User: What is the target, and where does the antibody sit on it?

Target sequence: MTMSTTLIATFTARAGEGATVARLIATYADVVRSEPGNERFEPFTDAEDDHRFVVVESYRDDDAFAAHLEARANADFNTELLHHIVEPASVLQFLHPAGA

Starting Fv: VH: EVQLQESGPSLVKPSQTLSLTCSVTGDSITSHENSWIRKFPGNKLEYMGYIDEDGDTFYHPSLKSRISITRDTSKNQYYLQLNSVTTEDTATYYCASLKQGVWGAGTTVTVSS VL: DIVLTQSPATLSVTPGDSVSLSCRASQSVQVYLHWYQQKSHESPRLLIKYAFFRISGIPSRFSGSGSGTDFTLSINSVETEDFGMYFCQQTLLHPQTFGGGTKLEIK

Expert: It is an antibiotic biosynthesis monooxygenase from Leifsonia sp. LS1. The site spans helices and a neighboring strand and loop, mixing hydrophobic residues such as Leu69 and Phe94 with charged Asp62, Glu70 and Arg72. All structures and binding outcomes here are computed, not measured. Numbering is sequential along each chain; antibody residues carry VH or VL, and the rest are the target's.

User: VL Val31 rests against Leu69 and Phe94. What does VL Val31→Ala do?

Expert: Predicted binding is reduced. The candidate cannot be placed reliably, but alanine is probably too short to cover this hydrophobic patch.

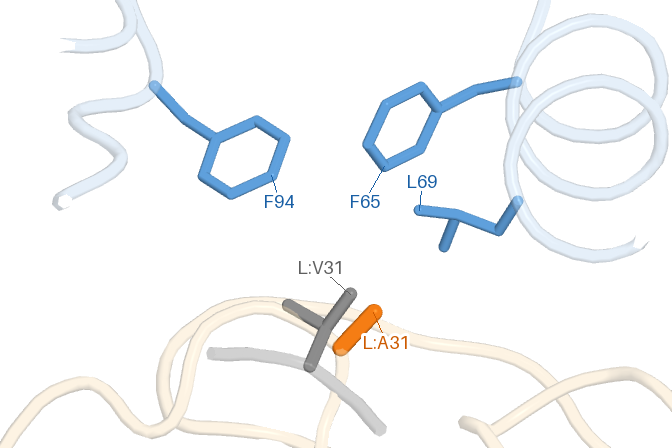
VL Val31→Ala near Phe65, Leu69 and Phe94, with the old side chain gray, the new one orange and target residues blue. These views use one predicted model apiece and draw its polar contacts as dashes; the text follows the consensus of the predictions, so the two can differ.

User: And VL Tyr50→Arg? The tyrosine lies against Leu69 and Glu70.

Expert: The predicted effect is negative, with no trustworthy pose. Arginine could complement the nearby acids, so the loss suggests that the ring matters more.

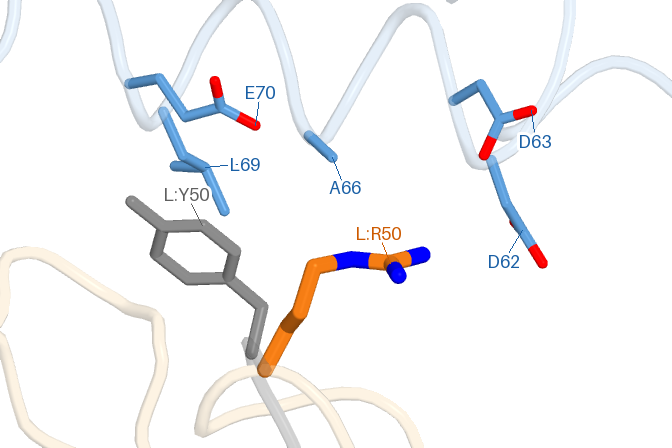
VL Tyr50→Arg near Ala66, Leu69 and Glu70.

User: VH Asp54 forms a salt bridge with Arg72. What about VH Asp54→Arg?

Expert: Predicted binding is essentially unchanged, and the starting design stays. Two positive charges now sit close together, while VL Val31 gains contact with Leu92. Either the bridge contributes little or that gain offsets its loss.

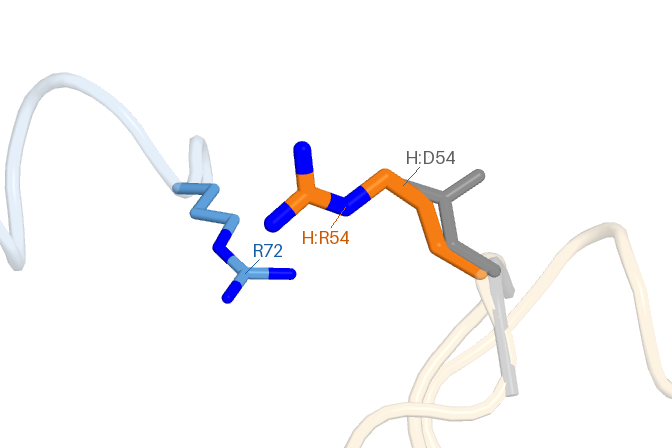
VH Asp54→Arg beside Arg72, with the old binder laid onto the new pose.

User: VL Leu93 only grazes Leu82 and Pro88. How does VL Leu93→Phe fare?

Expert: Predicted binding is improved, making this the best design so far. The larger ring settles against Leu82, probably burying hydrophobic surface that leucine hardly reaches.

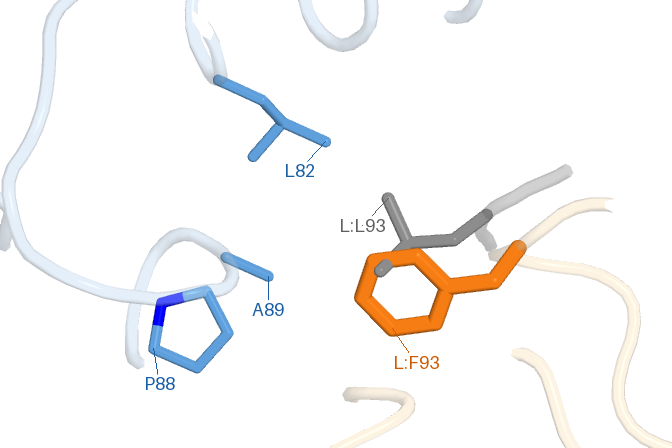
VL Leu93→Phe near Leu82, Pro88 and Ala89.

User: On that design, what does VL Tyr50→Asp do, replacing the ring against Leu69 and Glu70?

Expert: It is predicted to diminish binding sharply. No dependable pose emerges, but aspartate plausibly both loses the packing and repels Glu70.

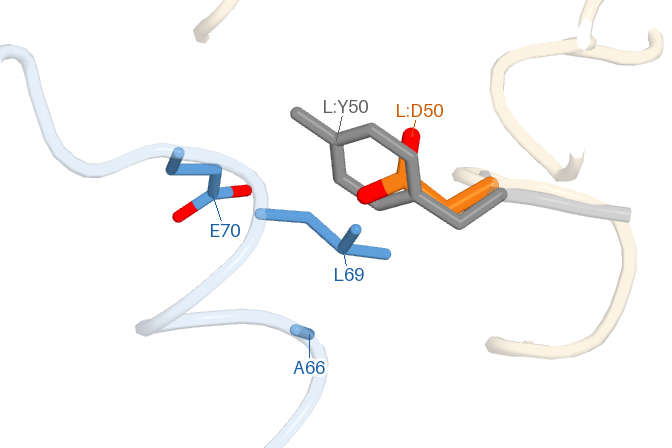
VL Tyr50→Asp laid onto the earlier pose, near Ala66, Leu69 and Glu70.

User: VL Tyr32 touches Leu69 and hydrogen-bonds to Asn74, while VL Lys49 forms a salt bridge with Glu70. What about VL Tyr32→Ile + VL Lys49→Ser?

Expert: Predicted binding is much weaker, and the placement is uncertain. Both polar interactions are probably lost, but neither mutation can be blamed individually.

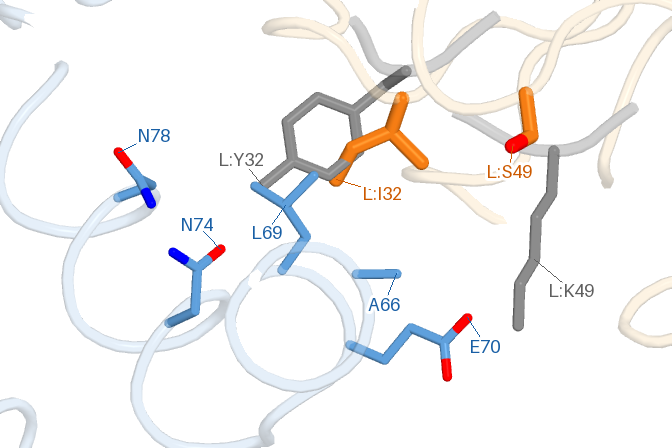
VL Tyr32→Ile + VL Lys49→Ser near Leu69, Glu70 and Asn74.

User: VL Phe53 currently leans on Asp62 and Phe65. What happens with VL Phe53→Tyr?

Expert: It is predicted to be strongly deleterious. Without a reliable pose the cause is unclear, though there may be no room for the added hydroxyl.

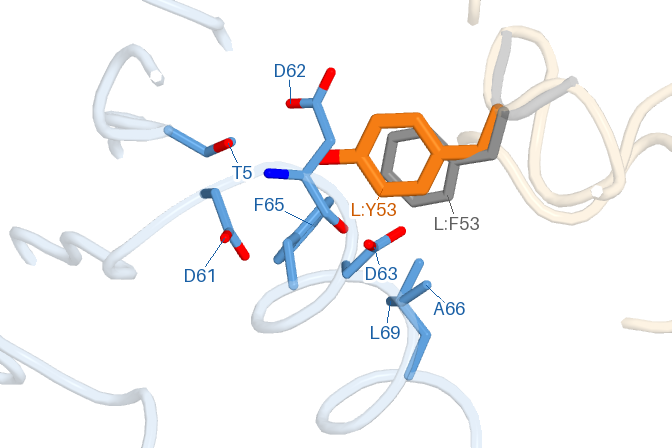
VL Phe53→Tyr laid onto the earlier pose, near Asp62, Phe65 and Ala66.

User: And VL Phe53→Ile, starting from those same contacts?

Expert: Predicted binding is much stronger, and this becomes the best design so far. Isoleucine fits against Asp62 and Ala66, while VL Val31 and VL Phe52 both gain contact with Phe65. The smaller side chain may let its neighbors close in on the helix.

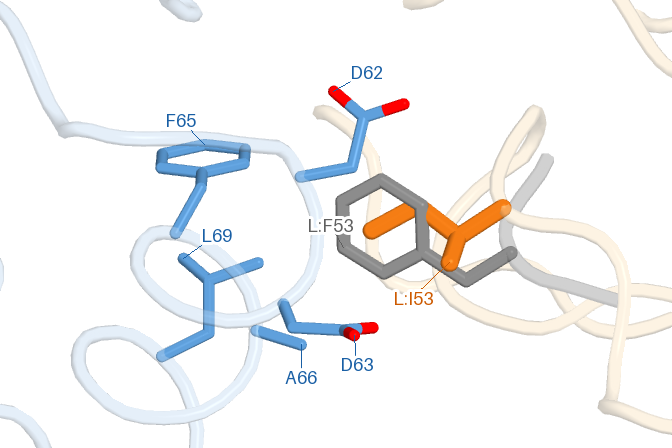
VL Phe53→Ile near Asp62, Phe65 and Ala66.

User: With that isoleucine against Asp62 and Ala66, what does VL Ile53→Leu do?

Expert: The predicted effect is strongly negative. Leucine touches the same residues, and VL Tyr50 even gains a hydrogen bond to Glu70, so the contacts don't explain it. Isoleucine's branching near the backbone may fit better.

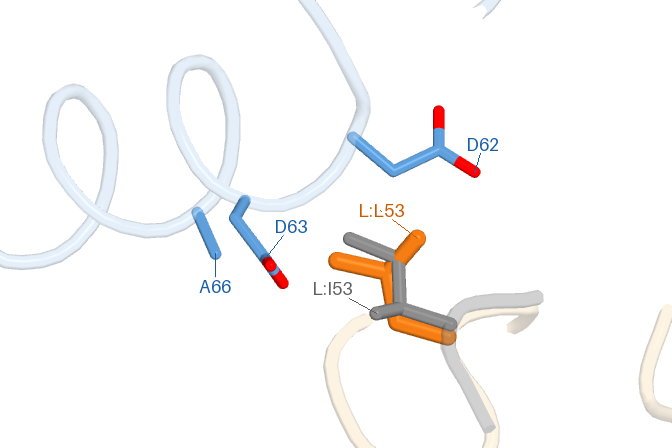
VL Ile53→Leu near Asp62, Asp63 and Ala66.

User: VL Tyr32 meets Leu69 and Asn74, and VL Phe52 meets Asp62, Phe65 and Phe94. How about VL Tyr32→Arg + VL Phe52→Leu?

Expert: Predicted binding is greatly reduced. Arginine keeps tyrosine's contacts and adds a hydrogen bond to the Leu69 backbone, and VL Phe93 reaches Pro88. However, VL Leu52 merely brushes Asp62. Lost aromatic packing is a plausible cause, though this pair cannot isolate it.

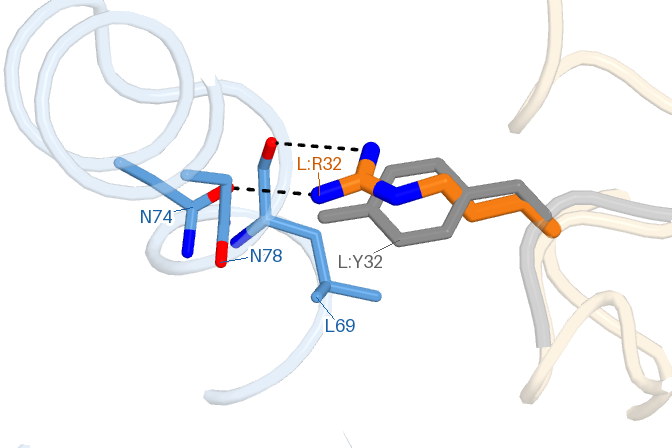
VL Tyr32→Arg near Leu69, Asn74 and Asn78.

User: VL Tyr50 now covers Ala66, Leu69 and Glu70. What follows from VL Tyr50→Ala?

Expert: Predicted binding is weaker. Alanine scarcely reaches Leu69. VH Asp52 gains a salt bridge with Arg72 and VL Val31 gains contact with Leu69, but these apparently cannot replace the ring.

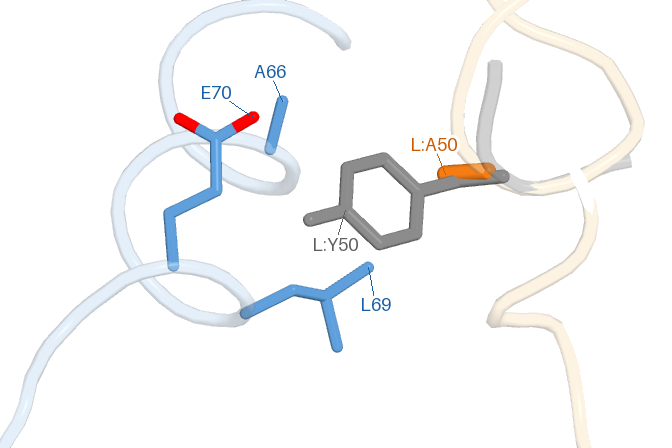
VL Tyr50→Ala near Ala66, Leu69 and Glu70.

User: What about VL Phe52→Leu alone, where the ring spans Asp62, Phe65 and Phe94?

Expert: It is predicted to be highly deleterious. Leucine retains only Phe94; elsewhere, VL Gln30 loses Leu92 and VL Val31 gains Leu69. This mutation suffices for a large predicted loss, probably because bridging helix and strand takes a broad ring.

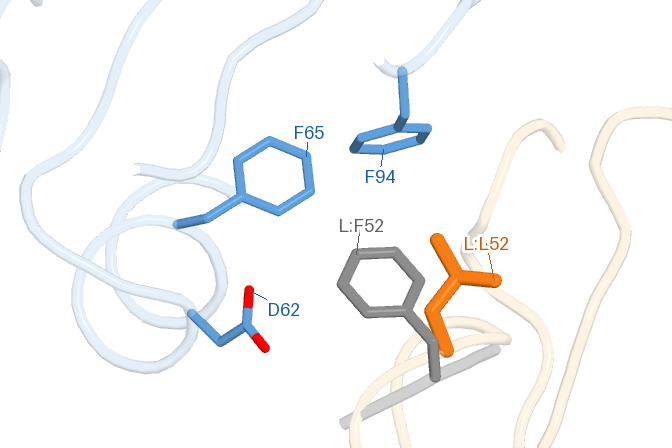
VL Phe52→Leu near Asp62, Phe65 and Phe94.

User: And VL Tyr32→Lys, where tyrosine touches Leu69 and hydrogen-bonds to Asn74?

Expert: It is predicted to be roughly neutral, so tyrosine stays. Lysine keeps the Asn74 bond without the Leu69 packing, suggesting that this ring is dispensable.

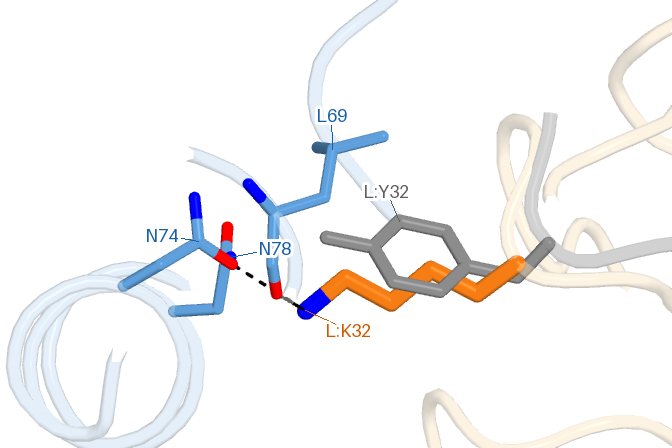
VL Tyr32→Lys near Leu69, Asn74 and Asn78.

User: VL Gln30 contacts Ala89, Ser90 and the target's Leu92, and hydrogen-bonds to the Ser90 backbone. VL Leu92 just skims Ala89. What does VL Gln30→Glu + VL Leu92→Phe do?

Expert: The pair is predicted to boost binding and gives the best design so far. Glutamate keeps Ala89 and the backbone bond, while phenylalanine lies against Leu82 and Ala89. VL Val31 gains contact with Leu69, and new hydrogen bonds join VL Tyr32 to the Leu69 backbone and VL Tyr50 to Glu70. Extra hydrophobic burial may help, but neither mutation is tested alone.

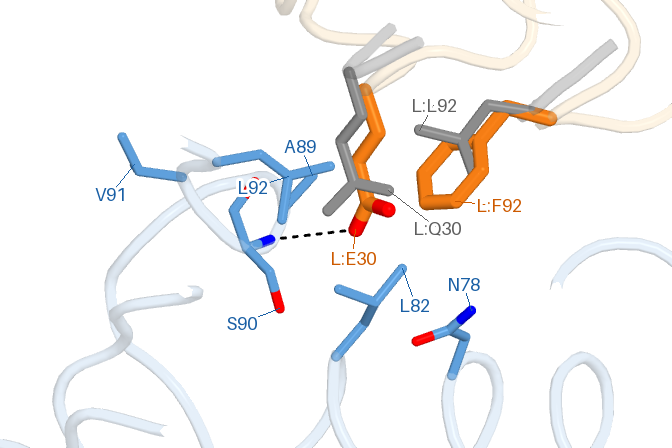
VL Gln30→Glu + VL Leu92→Phe near Leu82, Ala89 and Ser90.

User: VL Val31 now sits among Phe65, Leu69, Leu92 and Phe94. How does VL Val31→Tyr fare?

Expert: Predicted binding is far weaker. Tyrosine keeps Leu92 and Phe94 but loses both helix contacts, probably because it is too bulky to nestle between them.

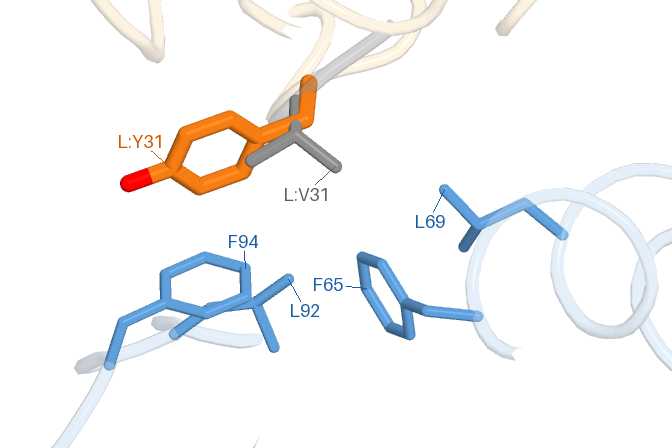
VL Val31→Tyr near Phe65, Leu69, Leu92 and Phe94.

User: And VL Val31→Ser, among those same residues?

Expert: Predicted binding is sharply reduced. The pose shifts, serine makes only glancing contact with Leu92 and Phe94, and the hydrogen bonds from VL Tyr32 to the Leu69 backbone and VL Tyr50 to Glu70 disappear. A small polar group seems unable to anchor this patch.

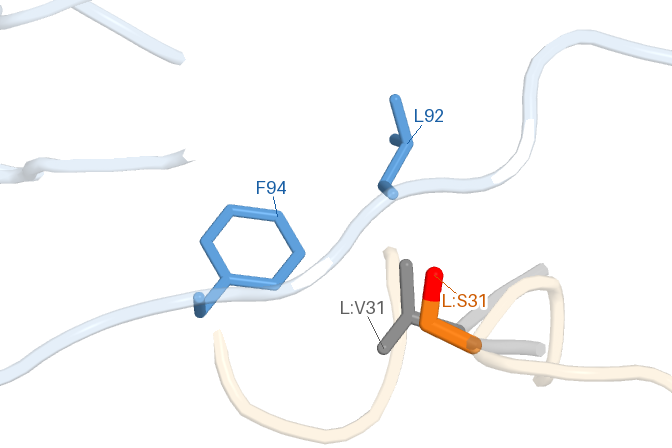
VL Val31→Ser near Leu92 and Phe94, with the old binder laid onto the new pose.

User: Which design is best overall?

Expert: The one carrying VL Gln30→Glu + VL Phe53→Ile + VL Leu92→Phe + VL Leu93→Phe. Its predicted binding is much stronger than the starting design's, and its interface is modelled with confidence.

Final sequence: VH: EVQLQESGPSLVKPSQTLSLTCSVTGDSITSHENSWIRKFPGNKLEYMGYIDEDGDTFYHPSLKSRISITRDTSKNQYYLQLNSVTTEDTATYYCASLKQGVWGAGTTVTVSS VL: DIVLTQSPATLSVTPGDSVSLSCRASQSVEVYLHWYQQKSHESPRLLIKYAFIRISGIPSRFSGSGSGTDFTLSINSVETEDFGMYFCQQTFFHPQTFGGGTKLEIK

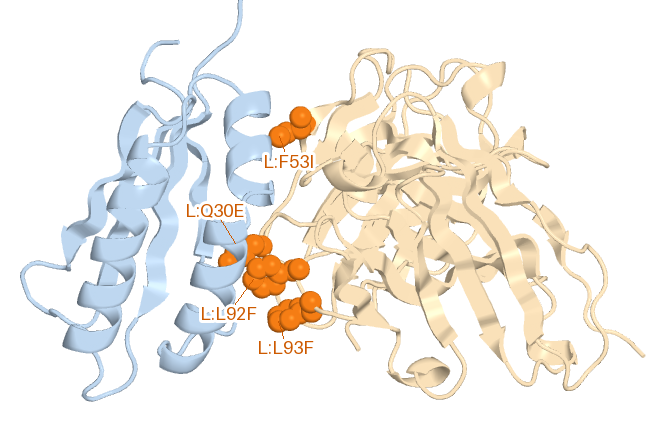
The final complex, with the target pale blue, the binder pale orange and the mutated side chains as orange spheres.

User: What does this target want from a binder?

Expert: The predictions favor closely fitted hydrophobic packing, mostly from VL. That means valine at VL 31 between helix and strand, tyrosine at VL 50 over Ala66, Leu69 and Glu70, phenylalanine at VL 52 across Phe65 and Phe94, and isoleucine at VL 53. Near Leu82 they favor phenylalanine at VL 93 and possibly VL 92, whose benefit appears only in a pair.

The polar contacts look more tolerant. Glutamine or glutamate at VL 30 bonds to the Ser90 backbone, tyrosine or lysine at VL 32 bonds to Asn74, and the charge at VH 54 matters little. The predictions argue against small or bulky replacements at VL 31, removing the rings at VL 50 or VL 52, and tyrosine or leucine at VL 53, however conservative those swaps look.